The target is a MOSC domain-containing protein from Actinomycetes.

Target sequence: MAGRALAVGSPEGTFFDFAPVHVMTTSTLTRVAALAPSGSAQAERYRPNIVLRTPLTQGFAENDWIDRTLHVGTGLVLRVIARTPRCAIPTLAHGTLPADTAALRVLAEHNRVIPMESMGPQPCAGVYGQVLRPGRIRLGDPVHWA

Starting minibinder sequence: QKEEVEAIYIPGHKRKEVDKQPIGPQTPEYVLALVEDEIEIFKENGVEVPQNYLDREKKLKEIIKESQ

Backbone model:
């Protein structure tokens, strides 16, 4: 475990080698729900690790966060490294949520953006954060930029 | 109105179990939990699990075994 802990903060050229933290906002979830009125385009489909309350923004607020550093609570520090491309998984049934193709179609129609410089536009929801400093977080912890 | 944490989800756990866990140990075990959650979603939907997910699961299990 110790040797793997030393590698945690430095993905080797791709974020697929280590799981980045998936962050979504309430602004994005509200916008997706409005665009997909079936009522089933909820956070569970997109499998975020953290959902941030963003009461003063609308739409896909995360799109503008690339390269910024996000401080969550007293210890967790993330660098936003990419917008999160979505595939077929959100369209499948998730627990009590039924299968629903609108979960991806809305993103394809309304948030087709470049995830990172090496890629073309893709349906995206949320962002990936690279962990710069691990830390404990709790519901209601403040968020700020540094 | 401040930006704050609304919800926290940890791989391999139900939503209600997650409010006190550290975010971001970037370990093969964490990544394996993410991959296995997705594999289970495919299986619960009766959809064939794509080979790349199975390959990634196998590779992660090998990495974990070698580190022990």
């Amino acid at each position: 475990m110790a040797g793997r802990a030393l590698a945690v903060g430095s993905p080797e050229g791709t974020f697929f080698d280590f799981a980045p933290v998936h962050v979504m906002t309430t602004s994005t979830l509200t916008r997706v729900a409005a665009l997909a009125p079936s009522g089933s385009a909820q956070a569970e489909r997109y499998r975020p690790n953290i959902v941030l309350r963003t009461p003063l923004t609308q739409g896909f607020a995360e799109n503008d966060w690339i390269d910024r550093t996000l401080h969550v609570g007293t210890g967790l520090v993330l660098r936003v490294i990419a917008r999160t491309p979505r595939c077929a998984i959100p369209t499948l049934a998730h627990g009590t949520l039924p299968a629903d193709t609108a979960a991806l179609r809305v993103l394809a129609e309304h948030n087709r953006v470049i995830p990172m410089e090496s890629m073309g536009p893709q349906p995206c929801a949320g962002v990936y954060g690279q962990v710069l400093r691990p830390g404990r977080i709790r519901l209601g912890d403040p968020v700020h930029w540094a | 109105q401040k930006e704050e944490v609304e919800a926290i989800y940890i791989p391999g756990h139900k939503r209600k179990e997650v409010d006190k866990q550290p975010i971001g140990p970037q370990t093969p075990e964490y990544v394996l939990a993410l991959v296995e959650d997705e594999i289970e979603i495919f299986k619960e939907n009766g959809v064939e699990v794509p080979q790349n997910y199975l390959d990634r699961e196998k590779k992660l299990k090998e990495i974990i075994k070698e580190s022990q």

All structures and binding effects described here come from computation, not experiment.

The first mutant carries Ala7Leu, in the binder's first strand, where alanine rests against target Val51 and pairs with its backbone. The edit is predicted to be neutral, and the starting sequence remains the working design. Leucine keeps both interactions but finds no new partner, which suggests that extra bulk has little to offer here.

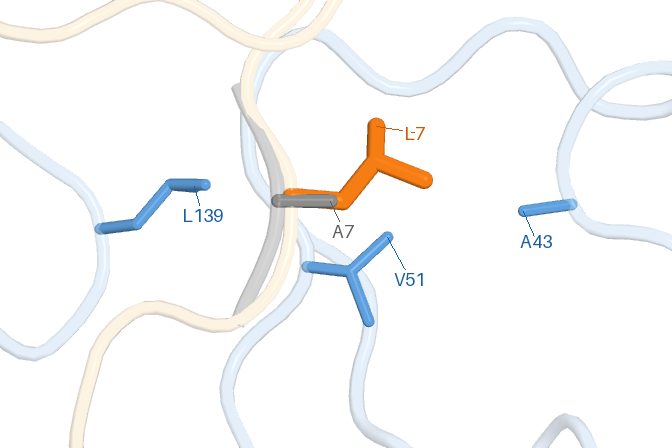
Ala7Leu near target Val51 and Leu139, with the old side chain in gray, the new one in orange and target residues in blue. The close-ups each come from a single predicted structure, whose polar contacts are dashed; a bond that most other predictions lack is treated as absent in the text.

On the same strand, Val5Thr replaces a valine that lies against target Arg138, Leu139 and Asp141 and makes backbone hydrogen bonds to Gly140 and Asp141. The calculation disfavors this mutant, and it is dropped. The binder shifts, bringing threonine against target Leu52, Val143 and Trp145 and giving its neighbors different backbone partners. Since threonine is nearly the same shape, valine's nonpolar character may be what holds the strand in register.

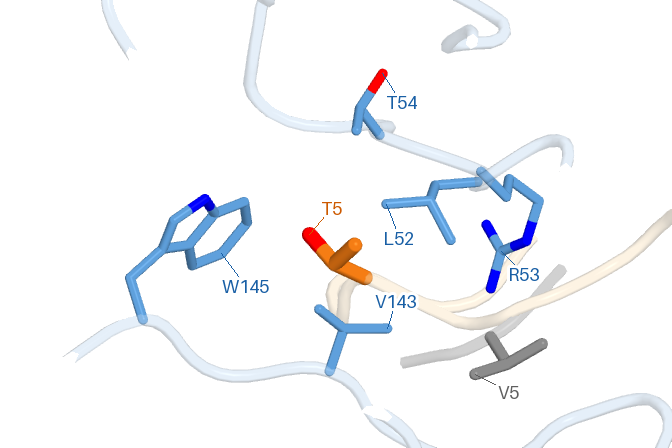
Val5Thr near target Leu52, Val143 and Trp145, with the old binder laid onto the new pose.

Ile41Glu puts a charge in the binder's first helix, where isoleucine contacts target Arg47, Ile89, Leu92 and His94. By the model, the mutant is less likely to bind, so isoleucine stays. Glutamate forms a salt bridge with target Arg47 and a hydrogen bond with His94, but loses Ile89. These polar bonds probably fail to repay the cost of stripping water from a carboxylate and giving up hydrophobic contact.

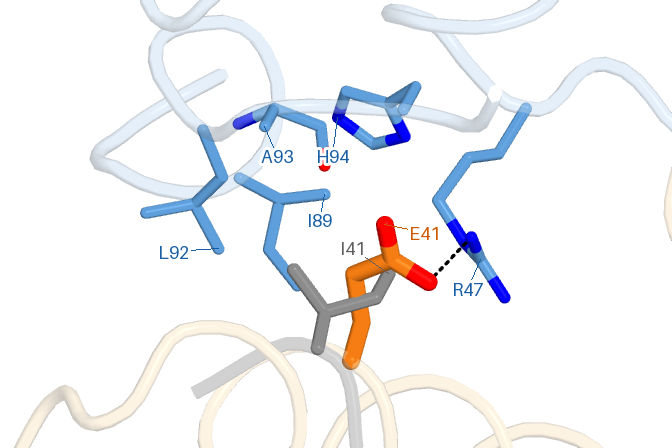
Ile41Glu among target Arg47, Ile89, Leu92 and His94.

Ala7Gly removes the methyl group that the binder sets against target Val51. The edit is predicted to be harmless but brings no gain and is not adopted. Glycine loses the packing while preserving the backbone hydrogen bond. Taken with the leucine result, this suggests that the position contributes mainly through its backbone.

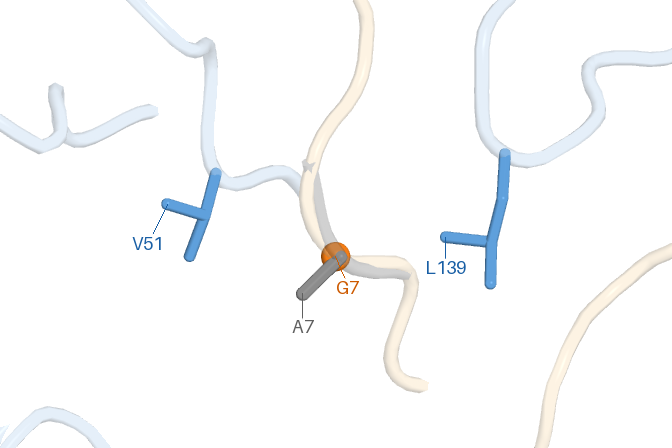
Ala7Gly beside target Val51 and Leu139.

The next mutant combines Glu4Ala and Phe42Met. In the first strand, the glutamate pairs with the backbone of target Arg53 and touches Gly140; in the first helix, the phenylalanine covers target Ile89 and Leu92. The pair is predicted to be deleterious and is discarded. The binder moves, placing alanine against target Leu52, Trp65 and Val143, while methionine retains only Ile89. Altered strand pairing, reduced hydrophobic cover or both could be responsible.

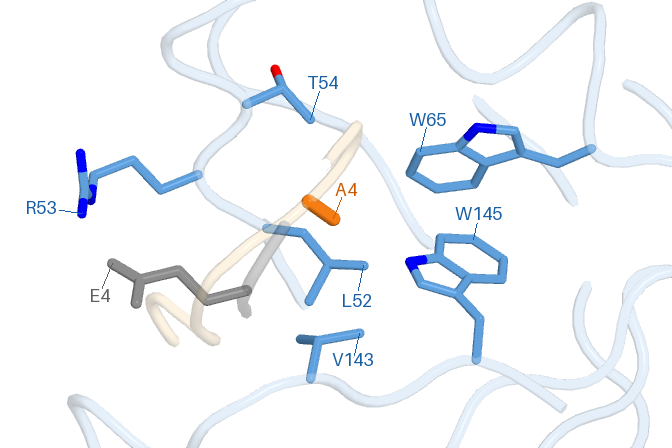
Glu4Ala near target Leu52, Trp65 and Val143, with the old binder superimposed on the new pose.

Gln26Leu alters the loop before the binder's first helix, where glutamine hydrogen-bonds to the backbone of target Ala19 and touches Val131. The calculation favors the edit, and this mutant becomes the working design. Leucine settles against target Ala19 and Pro20, while binder Arg15 gains contacts with target Arg47 and Pro48, despite the like charges of the arginines. The nonpolar patch beside the loop appears to suit a hydrophobic side chain better than an amide.

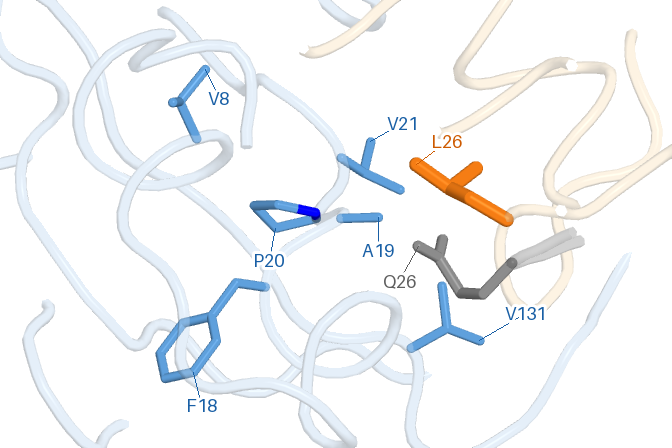
Gln26Leu with target Ala19, Pro20 and Val131.

Gln1Met and Val18Leu change two binder loop residues at the fringe of the interface: the glutamine grazes target Pro55 and Leu56, and the valine just reaches target Leu139. Together they are predicted to be very harmful, and neither is kept. Methionine lies against target Pro55, leucine finds no lasting partner, and binder Asp19 loses its backbone bond to target Leu139. A disturbed loop around binder position 18 is a possible cause, although the edits are not tested separately.

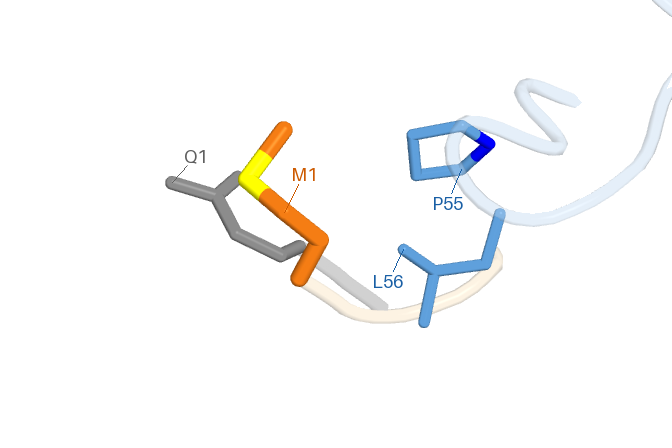
Gln1Met beside target Pro55 and Leu56.

Another pair of loop edits is Tyr9Lys with Val47Ile. The binder's tyrosine leans on target Pro48 and Asn49 and pairs with the latter's backbone, while its valine only brushes target Leu92. The model makes this mutant far less likely to bind, and it is set aside. Lysine keeps the backbone bonding without the ring's packing, isoleucine meets target Leu92 more fully, and binder Arg15 loses its recently gained contacts. Removing the ring or adding positive charge may be costly, but the isoleucine cannot be excluded.

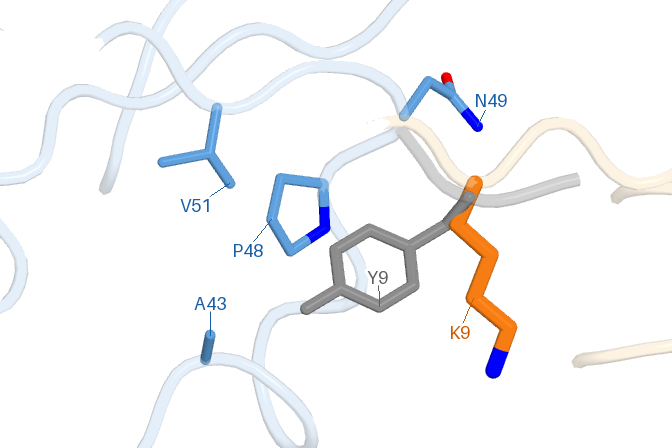
Tyr9Lys next to target Pro48 and Asn49.

Pro22Glu, in the binder's second strand, is tried with Arg56Tyr, in its second helix. The proline makes only glancing contact with target Gly135 and Arg136, and the arginine lies against target Phe15. The combination is predicted to be beneficial, and both edits enter the working design. Glutamate forms a salt bridge with target Arg136. Tyrosine hydrogen-bonds to the backbone of target Leu6 and nestles among Leu6, Gly9, Ser10, Pro11 and Phe16, the last of which binder Leu34 now also reaches. Charge pairing and broad aromatic packing are both plausible contributors, and neither can take sole credit.

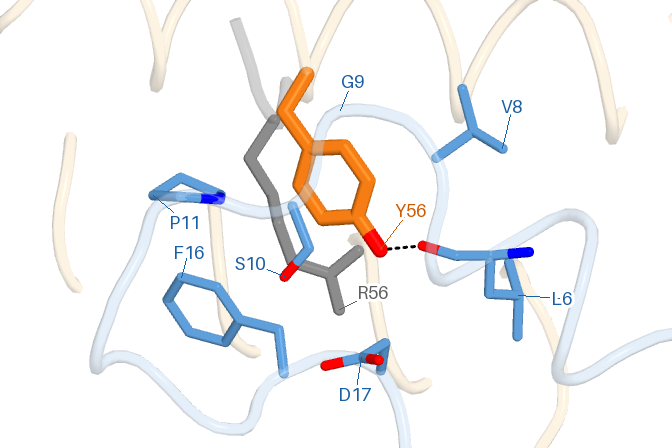
Arg56Tyr among target Leu6, Gly9, Ser10, Pro11 and Phe16.

At the start of the binder's first helix, Pro28Lys replaces a proline that sits on target Leu6. This edit is predicted to be harmful, so proline is retained. Lysine makes no persistent contact, and more distant bonds to target Asn49 and Arg53 disappear. The rigid ring may both supply a small nonpolar surface and help position the helix.

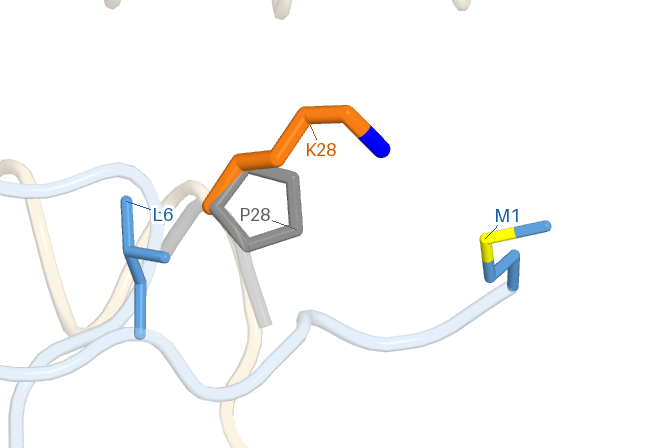
Pro28Lys near target Met1 and Leu6.

Ile41Thr and Tyr56Arg edit both binder helices, replacing the isoleucine that touches target Arg47, Ile89, Leu92 and His94 and the tyrosine lodged among target Leu6, Pro11 and Phe16. The mutant is disfavored by the calculation and goes no further. Threonine hydrogen-bonds to target Arg47 but packs only against Leu92, arginine engages just target Val8, and the first helix loses contacts with target Phe16. Both sites give up nonpolar packing, a likely cost that cannot be divided between them.

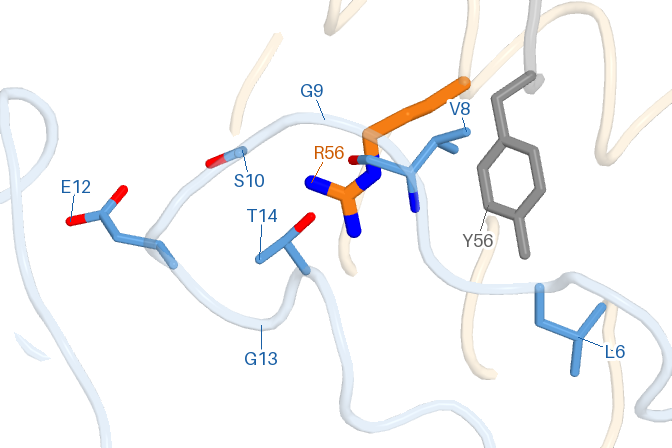
Tyr56Arg with target Leu6, Val8, Gly9 and Ser10.

Glu3Gln comes paired with Val35Tyr. The glutamate, just before the binder's first strand, touches target Thr54 and pairs with the backbone of Val143; the valine, in the first helix, contacts target Phe16. By the model, the mutant is about as likely to bind as the working design, which stands. Glutamine reproduces the glutamate's contacts, so the charge seems dispensable. Tyrosine has no stable target contact, suggesting that the valine's contribution is modest, unless the edits offset each other.

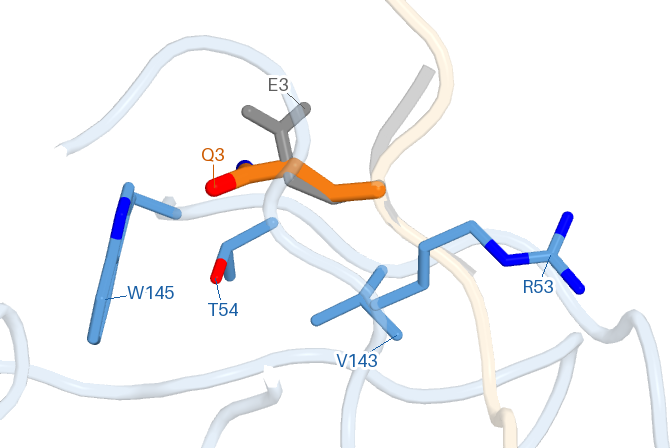
Glu3Gln beside target Thr54 and Val143.

In the binder's second strand, Ile23Thr changes a residue that packs against target Leu76 and Ile137 and makes a backbone hydrogen bond with Gly135. It is predicted to be strongly deleterious and is rejected. Threonine preserves that bond and the contact with target Leu76 but no longer reaches Ile137, and hydrogen bonds to target Asn49 are lost elsewhere. A shorter, polar side chain probably leaves this hydrophobic site underfilled.

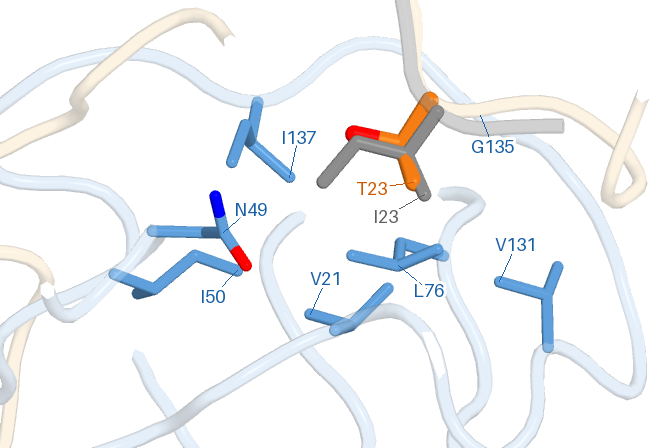
Ile23Thr among target Leu76, Gly135 and Ile137.

Ala7Val is combined with Tyr56Arg, changing the strand alanine paired with target Val51 and the helix tyrosine that spans target Leu6, Pro11 and Phe16. The calculation heavily disfavors this mutant, and the working design is unchanged. The binder shifts so that the new valine pairs with target Gly140 and Asp141, previously the partners of binder Val5, while arginine scarcely reaches target Ala7 and Val8. Because leucine is tolerated at binder position 7, size alone is an unlikely explanation. Valine's branching near the backbone may encourage another register, but the missing tyrosine could also account for the result.

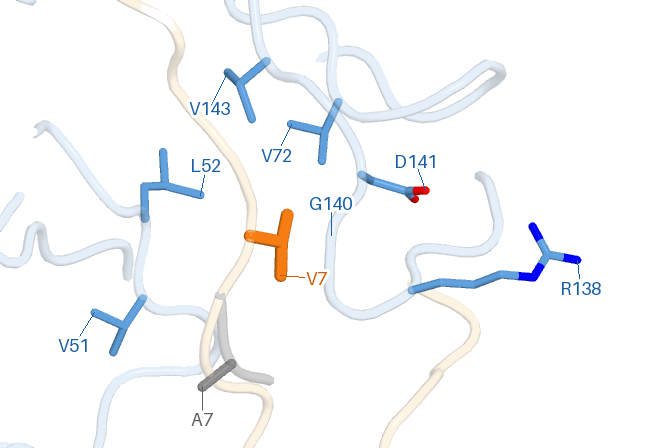
Ala7Val near target Val51, Gly140 and Asp141, with the old binder overlaid on the new pose.

Glu4Asp shortens the first-strand acid, which in the working design touches target Gly140 and engages Arg53 through packing, backbone pairing and a salt bridge. The predicted effect is neutral, and glutamate stays. Aspartate maintains all of these interactions, so either length of acidic side chain appears to serve.

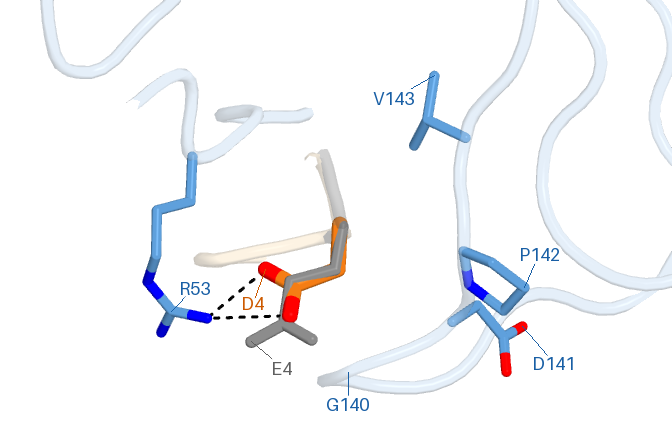
Glu4Asp with target Arg53 and Gly140.

Lys20Arg exchanges basic residues in the binder's second strand, where lysine lies along target Arg138 and near the like charge of Arg136. The calculation neither favors nor disfavors the edit, and it is not carried forward. Arginine has the same neighbors and the same charge, presumably leaving the balance of packing and repulsion as it was.

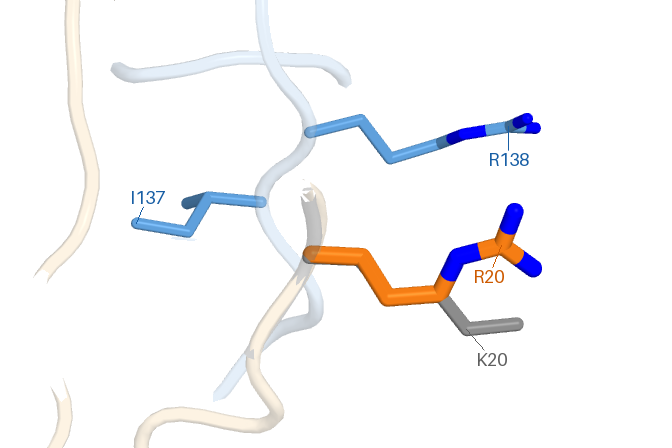
Lys20Arg beside target Ile137 and Arg138.

The best design overall carries Pro22Glu, Gln26Leu and Arg56Tyr. By the model, it is far more likely to bind than the starting sequence, and its interface is predicted with confidence.

Final sequence: QKEEVEAIYIPGHKRKEVDKQEIGPLTPEYVLALVEDEIEIFKENGVEVPQNYLDYEKKLKEIIKESQ

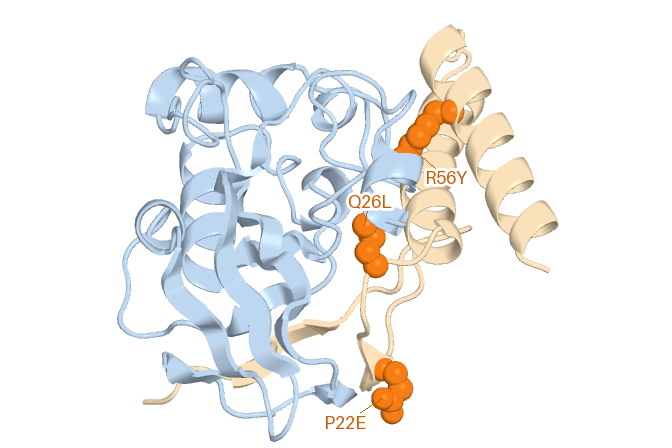
The final complex, with the target in pale blue, the binder in pale orange and the side chains changed by Pro22Glu, Gln26Leu and Arg56Tyr as orange spheres.

The predictions favor a binder that combines backbone pairing with hydrophobic anchors. Binder residues 3 to 9 pair with target Asn49, Val51, Arg53, Gly140, Asp141 and Val143, and binder residues 19 to 23 with target Gly135, Ile137 and Leu139. Within these segments, the calculation prefers nonpolar Val5 and especially Ile23 to threonine. It also favors binder Leu26 near target Pro20, binder Pro28 on target Leu6, and binder Ile41 against target Ile89 and Leu92. Support for aromatic residues at binder positions 9, 42 and 56, and for an acid at position 22 facing target Arg136, is less direct because it comes only from paired edits.

The model leaves some freedom in the binder, accepting glutamine at position 3 together with tyrosine at 35, either acid at 4, glycine or leucine at 7, and arginine at 20. The predictions argue against polar or charged replacements for the hydrophobic anchors, even when these add a salt bridge, and against edits that move the first strand onto different backbone partners.